# Substitutions in a minibinder against an HTH cro/C1-type domain

How does a binder grip a surface where positive and negative side chains sit side by side, all comfortably solvated by water? That was the problem posed by this site on an HTH cro/C1-type domain-containing protein, where reaching for one charge could mean approaching its opposite.

Target sequence: MTTSDMIRELCEKKNISLAELARRIGQSPQNFNKKLKRGTVSFEEMMEIAKALNVKFEQAFVLPNGQKINGFKSV

Starting minibinder, 72 residues: PPEGELSQSDTDLLMDVGFAIGELQELAQQPQTQQNQQQLRRVQQRLNRMIRRNRPRLQRIGRVLRRRRRQA

Predicted structure:
């Protein structure tokens, strides 16, 4: 499951179009669609998407001892 | 809300559908590698879900667009 697939599924569950999401994060629908197609949505963009849709997003490396390293501390 | 008008939400749906169709057309014009065929199936499945979830709405939008063509 790619990051683009995650975004599309999130929009389906939130009943929001990808075009509207793009506008909420300050991008044109055309540019955002290109990013989804290419799989080039950045980690920071995933955070903006999470904020726009009022959900949490976490991405982390999990060490063998169970410790997590992520882009910011989740609360 | 007026049934004979297109909302921003309706326009957004048409945009999302159009982007998926465009992606299918681009993939169909490329060499049919295993990776390309796999991506084609994924995009087709996504388009099919989008149409199924929104069928009554897309039918209404279609009626509005046909009516506008006759009136324009």
């Amino acid at each position: 499951m790619t990051t683009s697939d995650m975004i599309r599924e999130l929009c389906e569950k939130k009943n929001i179009s990808l075009a509207e999401l793009a506008r909420r994060i300050g991008q044109s629908p055309q540019n955002f669609n290109k990013k989804l197609k290419r799989g080039t949505v950045s980690f920071e963009e995933m955070m903006e998407i999470a904020k726009a849709l009022n959900v949490k997003f976490e991405q982390a490396f999990v060490l063998p001892n169970g410790q997590k390293i992520n882009g910011f501390k989740s609360v | 809300p007026p049934e004979g008008e297109l909302s921003q939400s309706d326009t957004d749906l048409l945009m999302d559908v159009g982007f998926a169709i465009g992606e299918l057309q681009e993939l169909a014009q490329q060499p049919q590698t295993q990776q390309n065929q796999q991506q084609l199936r994924r995009v087709q499945q996504r388009l099919n879900r989008m149409i199924r979830r929104n069928r009554p709405r897309l039918q209404r939008i279609g009626r509005v667009l046909r009516r506008r063509r006759r009136q324009a």

All structures and binding outcomes here were computed predictions, and none was measured experimentally. A script chose the substitutions and applied them to the current lead, initially the starting design. Substituted residues always belong to the binder.

## Gln8→Asp

Gln8, in the binder's first helix, rested against target Arg23. With Asp there, the mutant underperformed the starting design in silico. No reliable binding pose emerged, so the contacts could not explain why an acid near an arginine did not help.

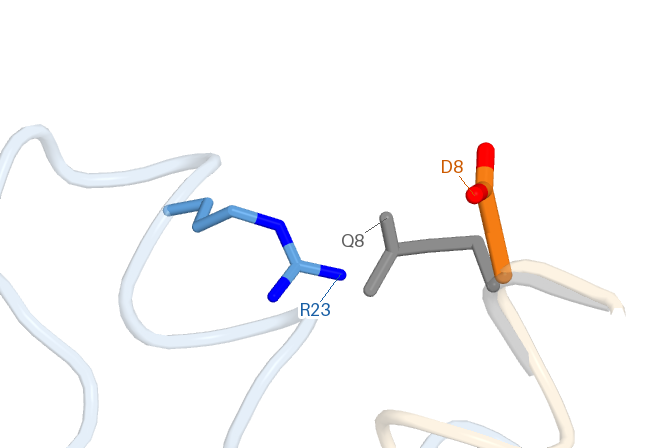
Gln8→Asp beside target Arg23, with the old side chain in gray, the new one in orange and target residues in blue. These views use one predicted model apiece and draw its polar contacts as dashes; the text goes by what most predictions agree on, which may be fewer bonds.

## Arg55→Pro

Arg55, in the second helix, had no consistent contact with the target. The proline mutant was expected to be a weaker binder. Its placement was uncertain, perhaps because proline, which lacks a backbone NH, disrupted the helix.

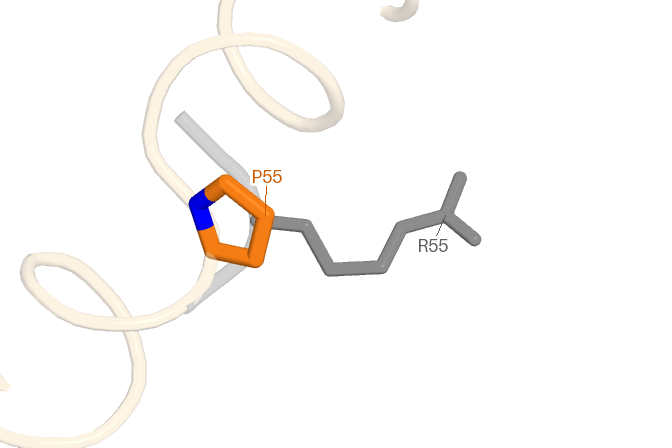
Arg55→Pro, with no target residue near enough to draw.

## Gln37→Arg

Gln37 also lay in the second helix without a regular target partner. Arginine left predicted binding about the same. It found no lasting contact either, and the starting design remained the current lead.

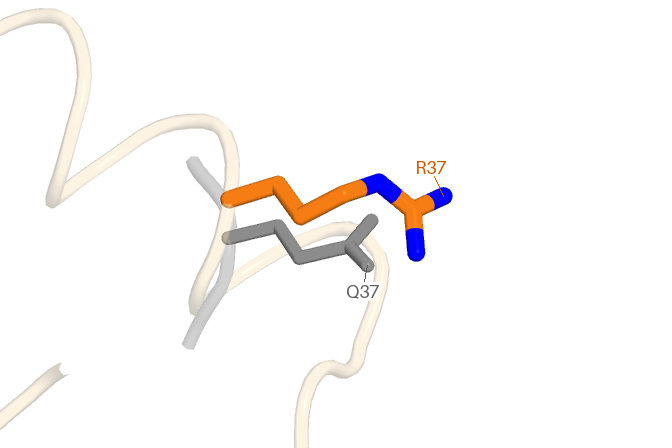
Gln37→Arg, with no target residue within drawing range.

## Asp16→Ile

Asp16, in the first helix, hydrogen-bonded to the backbone of target Leu18 and Ala19 and leaned against Leu18. This mutant underperformed by a wide margin in silico and could not be placed reliably. Isoleucine's side chain cannot accept hydrogen bonds, so a backbone anchor was probably lost.

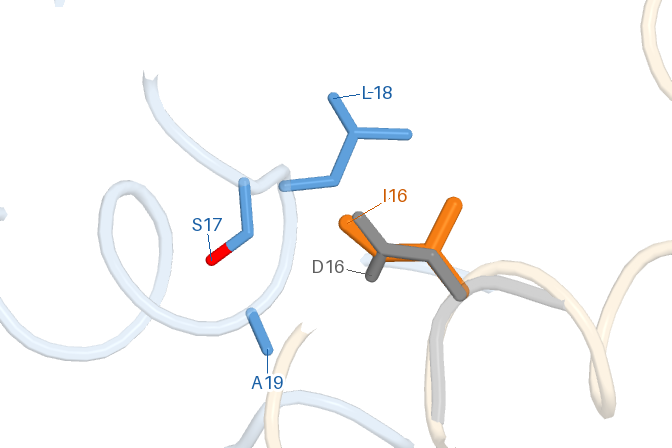
Asp16→Ile laid onto the earlier pose, near target Ser17, Leu18 and Ala19.

## Asp12→Asn, Phe19→Ser and Glu23→Trp

All three sat in the first helix. Asp12 hydrogen-bonded to target Ser17, touched Ala19 and formed a salt bridge with Arg23, close to the like-charged Glu20. Binder Phe19 covered target Pro29, Gln30 and Asn33, while binder Glu23 met target Lys37.

The combination was expected to be a weaker binder, and its pose was unresolved. Losing the salt bridge or the aromatic surface could have mattered, but neither was isolated.

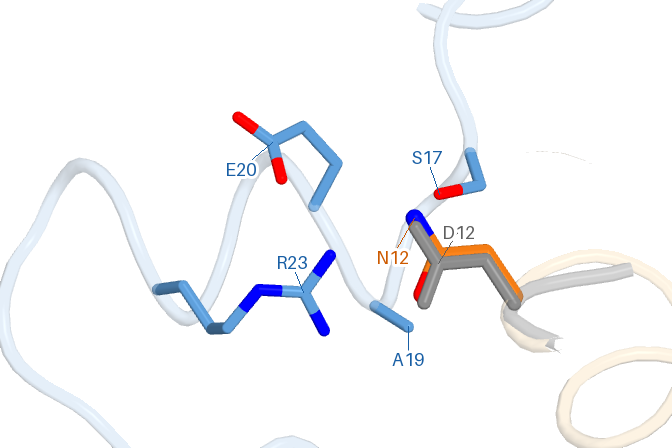
Asp12→Asn laid onto the earlier pose, near target Ser17, Ala19, Glu20 and Arg23.

## Asp12→Glu, Phe19→Tyr and Arg49→Tyr

Asp12 engaged target Ser17 and Arg23, binder Phe19 covered the target's Pro29 patch, and second-helix Arg49 paired with target Glu12. In silico, the mutant greatly underperformed the current lead, giving no dependable pose. The two conservative substitutions may have spoiled a close fit, or the missing positive charge may have been responsible.

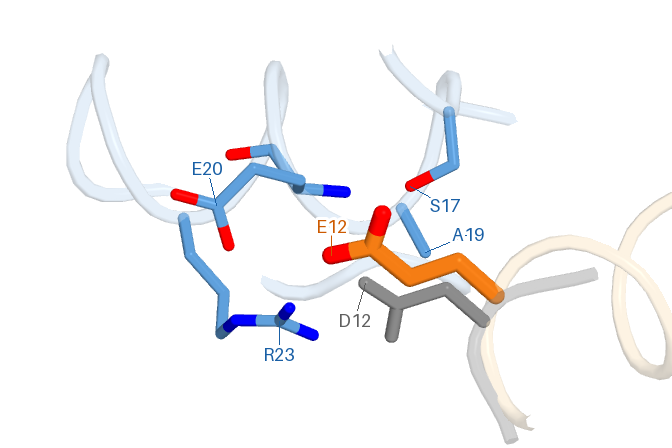
Asp12→Glu overlaid on the earlier pose, with target Ser17, Ala19, Glu20 and Arg23.

## Gln8→Trp, Asp16→Thr and Phe19→Arg

The original residues touched the target at Arg23, the Leu18–Ala19 backbone and the Pro29 patch, respectively. A much weaker binder was predicted, with no trustworthy placement. Removing Asp16 was a plausible cause, given the isoleucine result, though the other substitutions could have contributed.

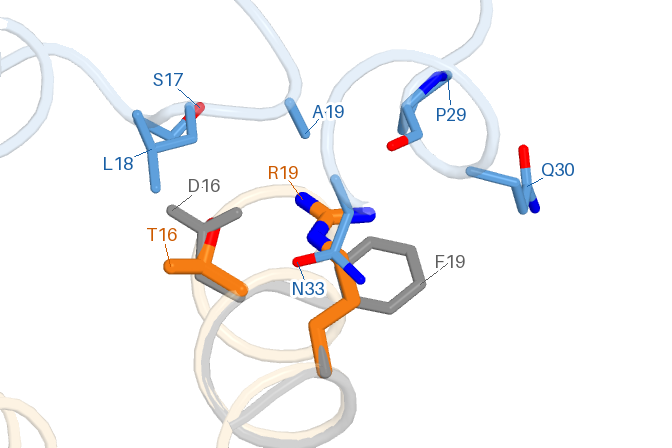
Asp16→Thr and Phe19→Arg on the earlier pose, with target Ser17, Leu18, Ala19, Pro29, Gln30 and Asn33.

## Asp16→Asn, Arg49→Pro and Arg53→Glu

Asp16 held the target backbone, Arg49 paired with target Glu12, and binder Arg53 only grazed that glutamate. This mutant underperformed heavily in silico, and its binding geometry was unclear. A neutralized anchor, a distorted helix and a new acid near target Glu12 were all possible reasons.

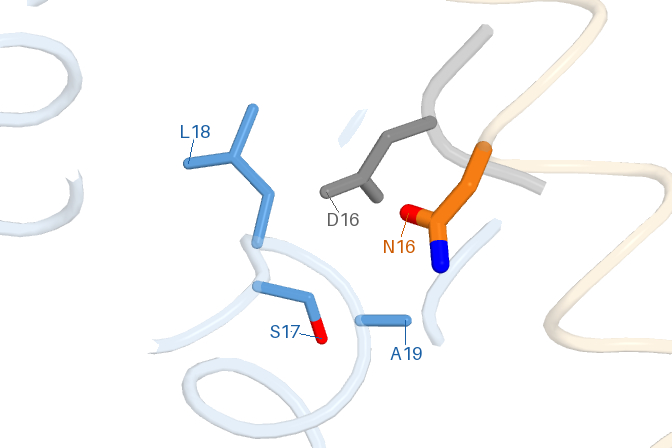
Asp16→Asn beside target Ser17, Leu18 and Ala19.

## Val43→Leu

Val43, in the second helix, made no sustained target contact. The leucine mutant was expected to be a stronger binder and became the current lead. Leu43 packed against target Arg8, and binder Arg46 gained a salt bridge to target Glu12. The longer side chain probably reached the hydrocarbon stretch of the target arginine.

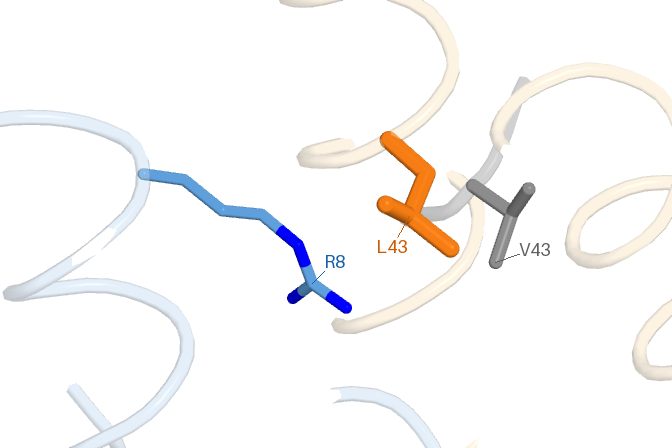
Val43→Leu beside target Arg8.

## Thr11→Ile

Thr11 sat in the first helix with no persistent target partner. The mutant performed about level with the current lead in silico and was not kept. Ile11 also stayed unengaged, while neighboring Asp12 lost its hydrogen bond to target Ser17, apparently at little cost.

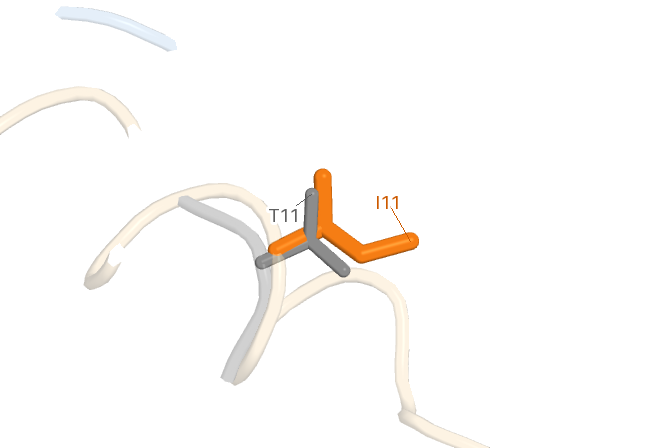
Thr11→Ile, with no target residue close enough to show.

## Gln37→Arg on the Leu43 background

Gln37 still lacked a regular target contact. Predicted binding was again essentially unchanged by arginine, which formed no stable interaction with the target and was not carried forward.

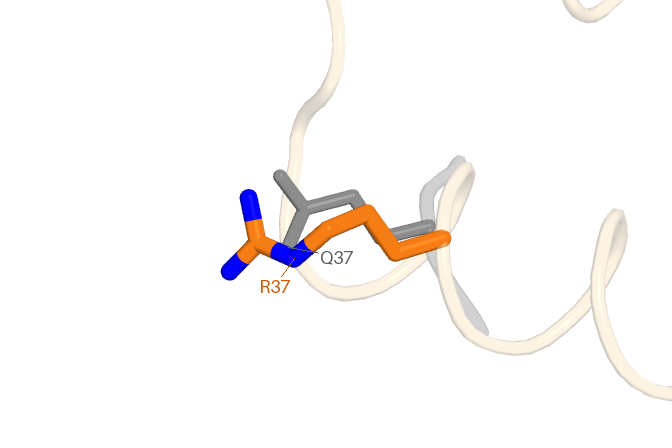
Gln37→Arg, with no target residue near enough to appear.

## Arg46→Tyr

Arg46, in the second helix, formed a salt bridge with target Glu12 but also pressed against the like-charged target Arg8. The tyrosine mutant greatly outperformed the current lead in silico and replaced it. Tyr46 packed against both target residues. A neutral ring probably relieved the repulsion while offering a broad contact face, outweighing the lost salt bridge.

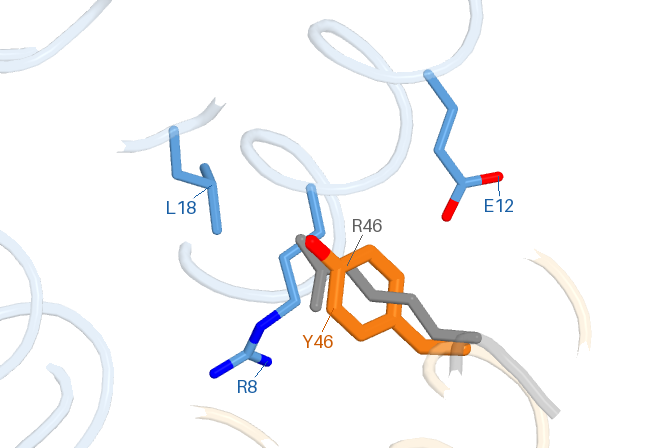
Arg46→Tyr among target Arg8, Glu12 and Leu18.

## Phe19→Met, Gln39→Arg and Tyr46→Arg

Phe19 covered the target's Pro29 patch, and second-helix Gln39 brushed target Thr2, Asp5 and Arg8. Binder Tyr46 lay against target Arg8 and Glu12. The mutant was expected to be a far weaker binder and had no credible pose. Renewed repulsion from target Arg8 was a likely contributor, inseparable here from the loss of Phe19.

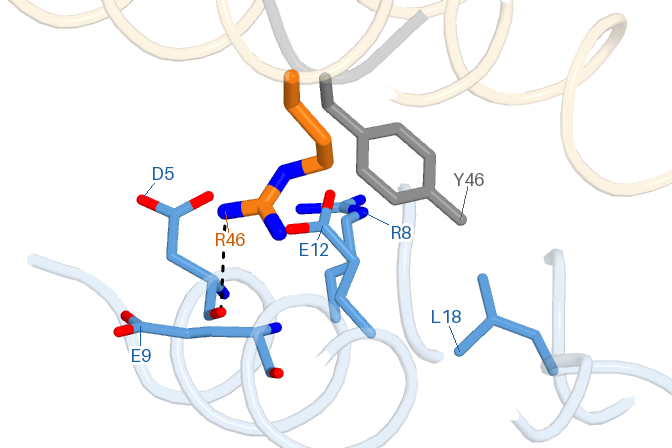
Tyr46→Arg with target Asp5, Arg8, Glu9, Glu12 and Leu18.

## Leu14→His

Leu14, in the first helix, did not consistently touch the target. Histidine made no appreciable difference in silico, so the current lead stood. His14 found no regular partner either, although binder Asp12 gained packing against target Ser17.

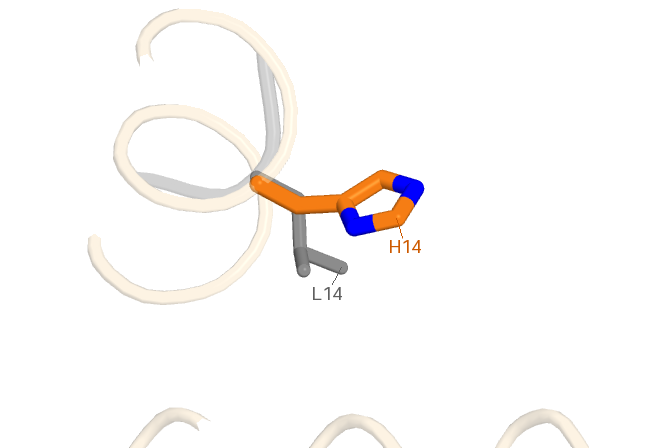
Leu14→His, with no target residue within drawing distance.

## Leu14→His, Leu40→Arg and Tyr46→Trp

Neither Leu14 nor second-helix Leu40 had a lasting target contact, whereas Tyr46 touched target Arg8 and Glu12. Together the substitutions outperformed the current lead in silico, and all three were carried forward.

Trp46 kept tyrosine's partners and also reached target Leu18, while binder His14 and Arg40 remained unengaged. Binder Asp12 and Leu43 gained packing against target Ser17 and Arg8, respectively, and binder Asp16 lost its packing against Ser17. The larger indole ring was the likeliest explanation, but Tyr46→Trp was never tested alone.

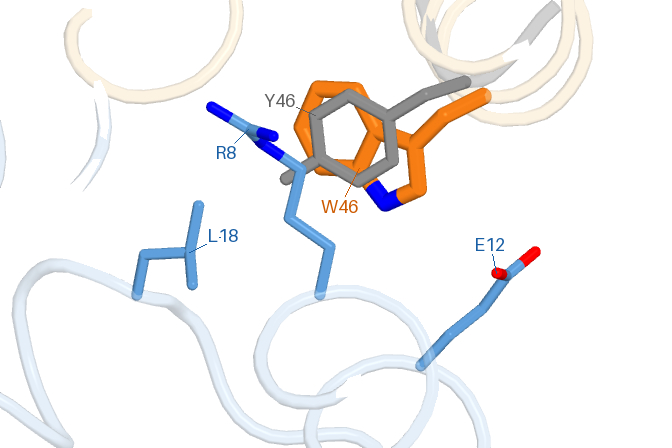
Tyr46→Trp among target Arg8, Glu12 and Leu18.

## Arg69→Ala

Arg69 lay near the end of the second helix, without a stable target contact. The alanine mutant was expected to bind about equally well and was not retained. Ala69 likewise stayed out of the interface.

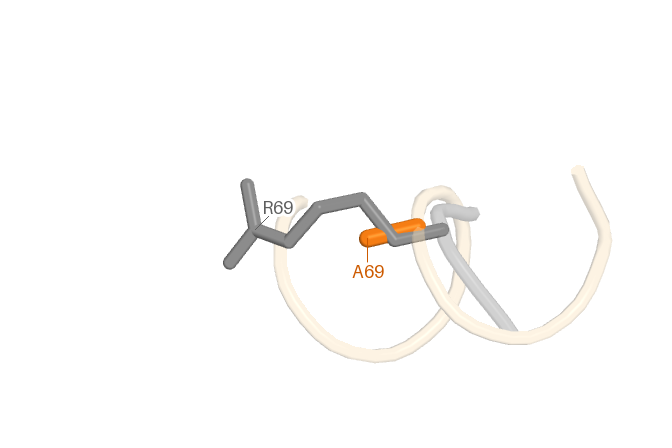
Arg69→Ala, with no target residue close enough to draw.

## Trp46→Arg

Trp46 spanned target Arg8, Glu12 and Leu18. With arginine restored, the mutant underperformed sharply in silico. Arg46 still touched target Arg8 and Leu18 but no longer Glu12. This single substitution supported the inference that the patch suited a neutral aromatic face better than a flexible cation.

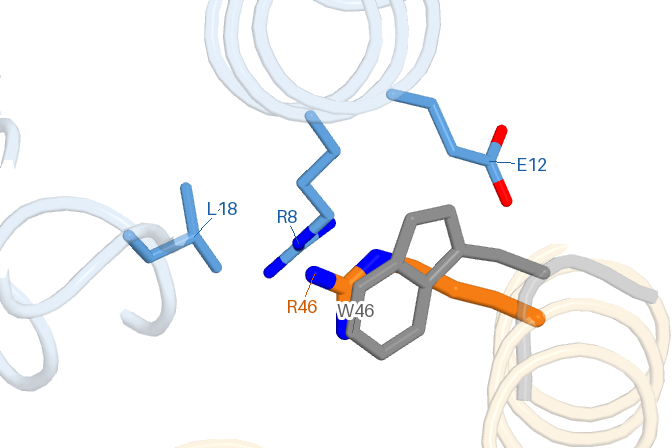
Trp46→Arg beside target Arg8, Glu12 and Leu18.

## Gln8→Trp, Met15→Val and Arg53→Lys

Gln8 touched target Arg23, first-helix Met15 rested on target Pro29, and binder Arg53 by now formed a salt bridge with target Glu12. The result was expected to be a much weaker binder. Trp8 packed against target Glu20 instead, Val15 had no lasting contact, and Lys53 preserved the bridge. The first-helix substitutions therefore seemed the likelier causes, though neither was isolated.

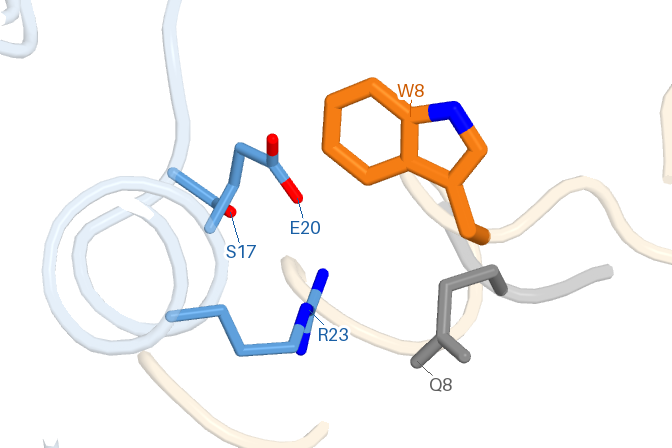
Gln8→Trp with target Ser17, Glu20 and Arg23.

## Asp12→His

Asp12 hydrogen-bonded to target Ser17 and paired with Arg23, despite the nearby target Glu20. In silico, the histidine mutant underperformed the current lead by a large margin.

His12 hydrogen-bonded to target Glu20 and packed against it, Ala19 and Arg23, but the Ser17 bond and the salt bridge disappeared. Binder Gln8 also lost touch with target Arg23, while binder Met15, Asp16 and Arg49 gained packing. Since Thr11→Ile had shed the Ser17 bond with little effect, the salt bridge was probably the costlier loss.

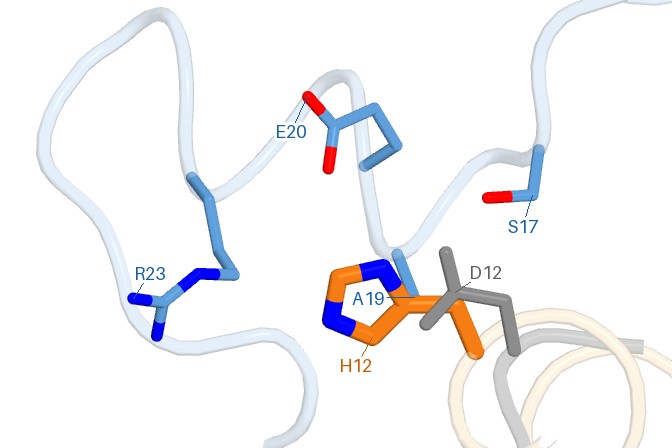
Asp12→His among target Ser17, Ala19, Glu20 and Arg23.

## What the predictions favored

The best design overall carried Leu14→His, Leu40→Arg, Val43→Leu and Arg46→Trp, the last by way of tyrosine. It was expected to be a far stronger binder than the start, and its interface was modelled with confidence.

Final sequence: PPEGELSQSDTDLHMDVGFAIGELQELAQQPQTQQNQQQRRRLQQWLNRMIRRNRPRLQRIGRVLRRRRRQA

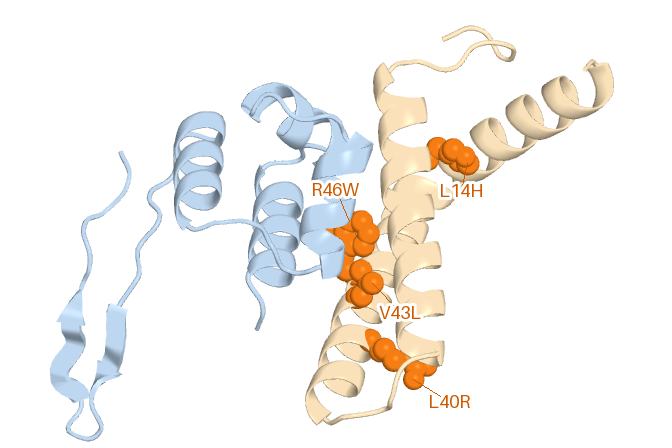
The final complex, with the target in pale blue, the binder in pale orange and side chains that differ from the start as orange spheres.

On the binder's first helix, the predictions favored keeping short acids: Asp16 for the target's Leu18–Ala19 backbone and Asp12 for target Ser17 and Arg23. Binder Gln8 lay against that arginine, hydrophobic Met15 and Phe19 covered target Pro29, and binder Glu23 and Glu26 paired with target Arg8 and Lys37, respectively. Positions 15, 19, 23 and 26 were never varied alone, so their requirements were less certain.

On the second helix, they favored leucine at 43 and a large, neutral aromatic at 46, both against target Arg8. Positive charge appeared to fit opposite the acids, with binder Arg42 meeting target Asp5, and binder Arg49 and Arg53 meeting target Glu12. The predictions argued against arginine at 46, aspartate at 8, proline within the second helix, and giving up either Asp12 or Asp16.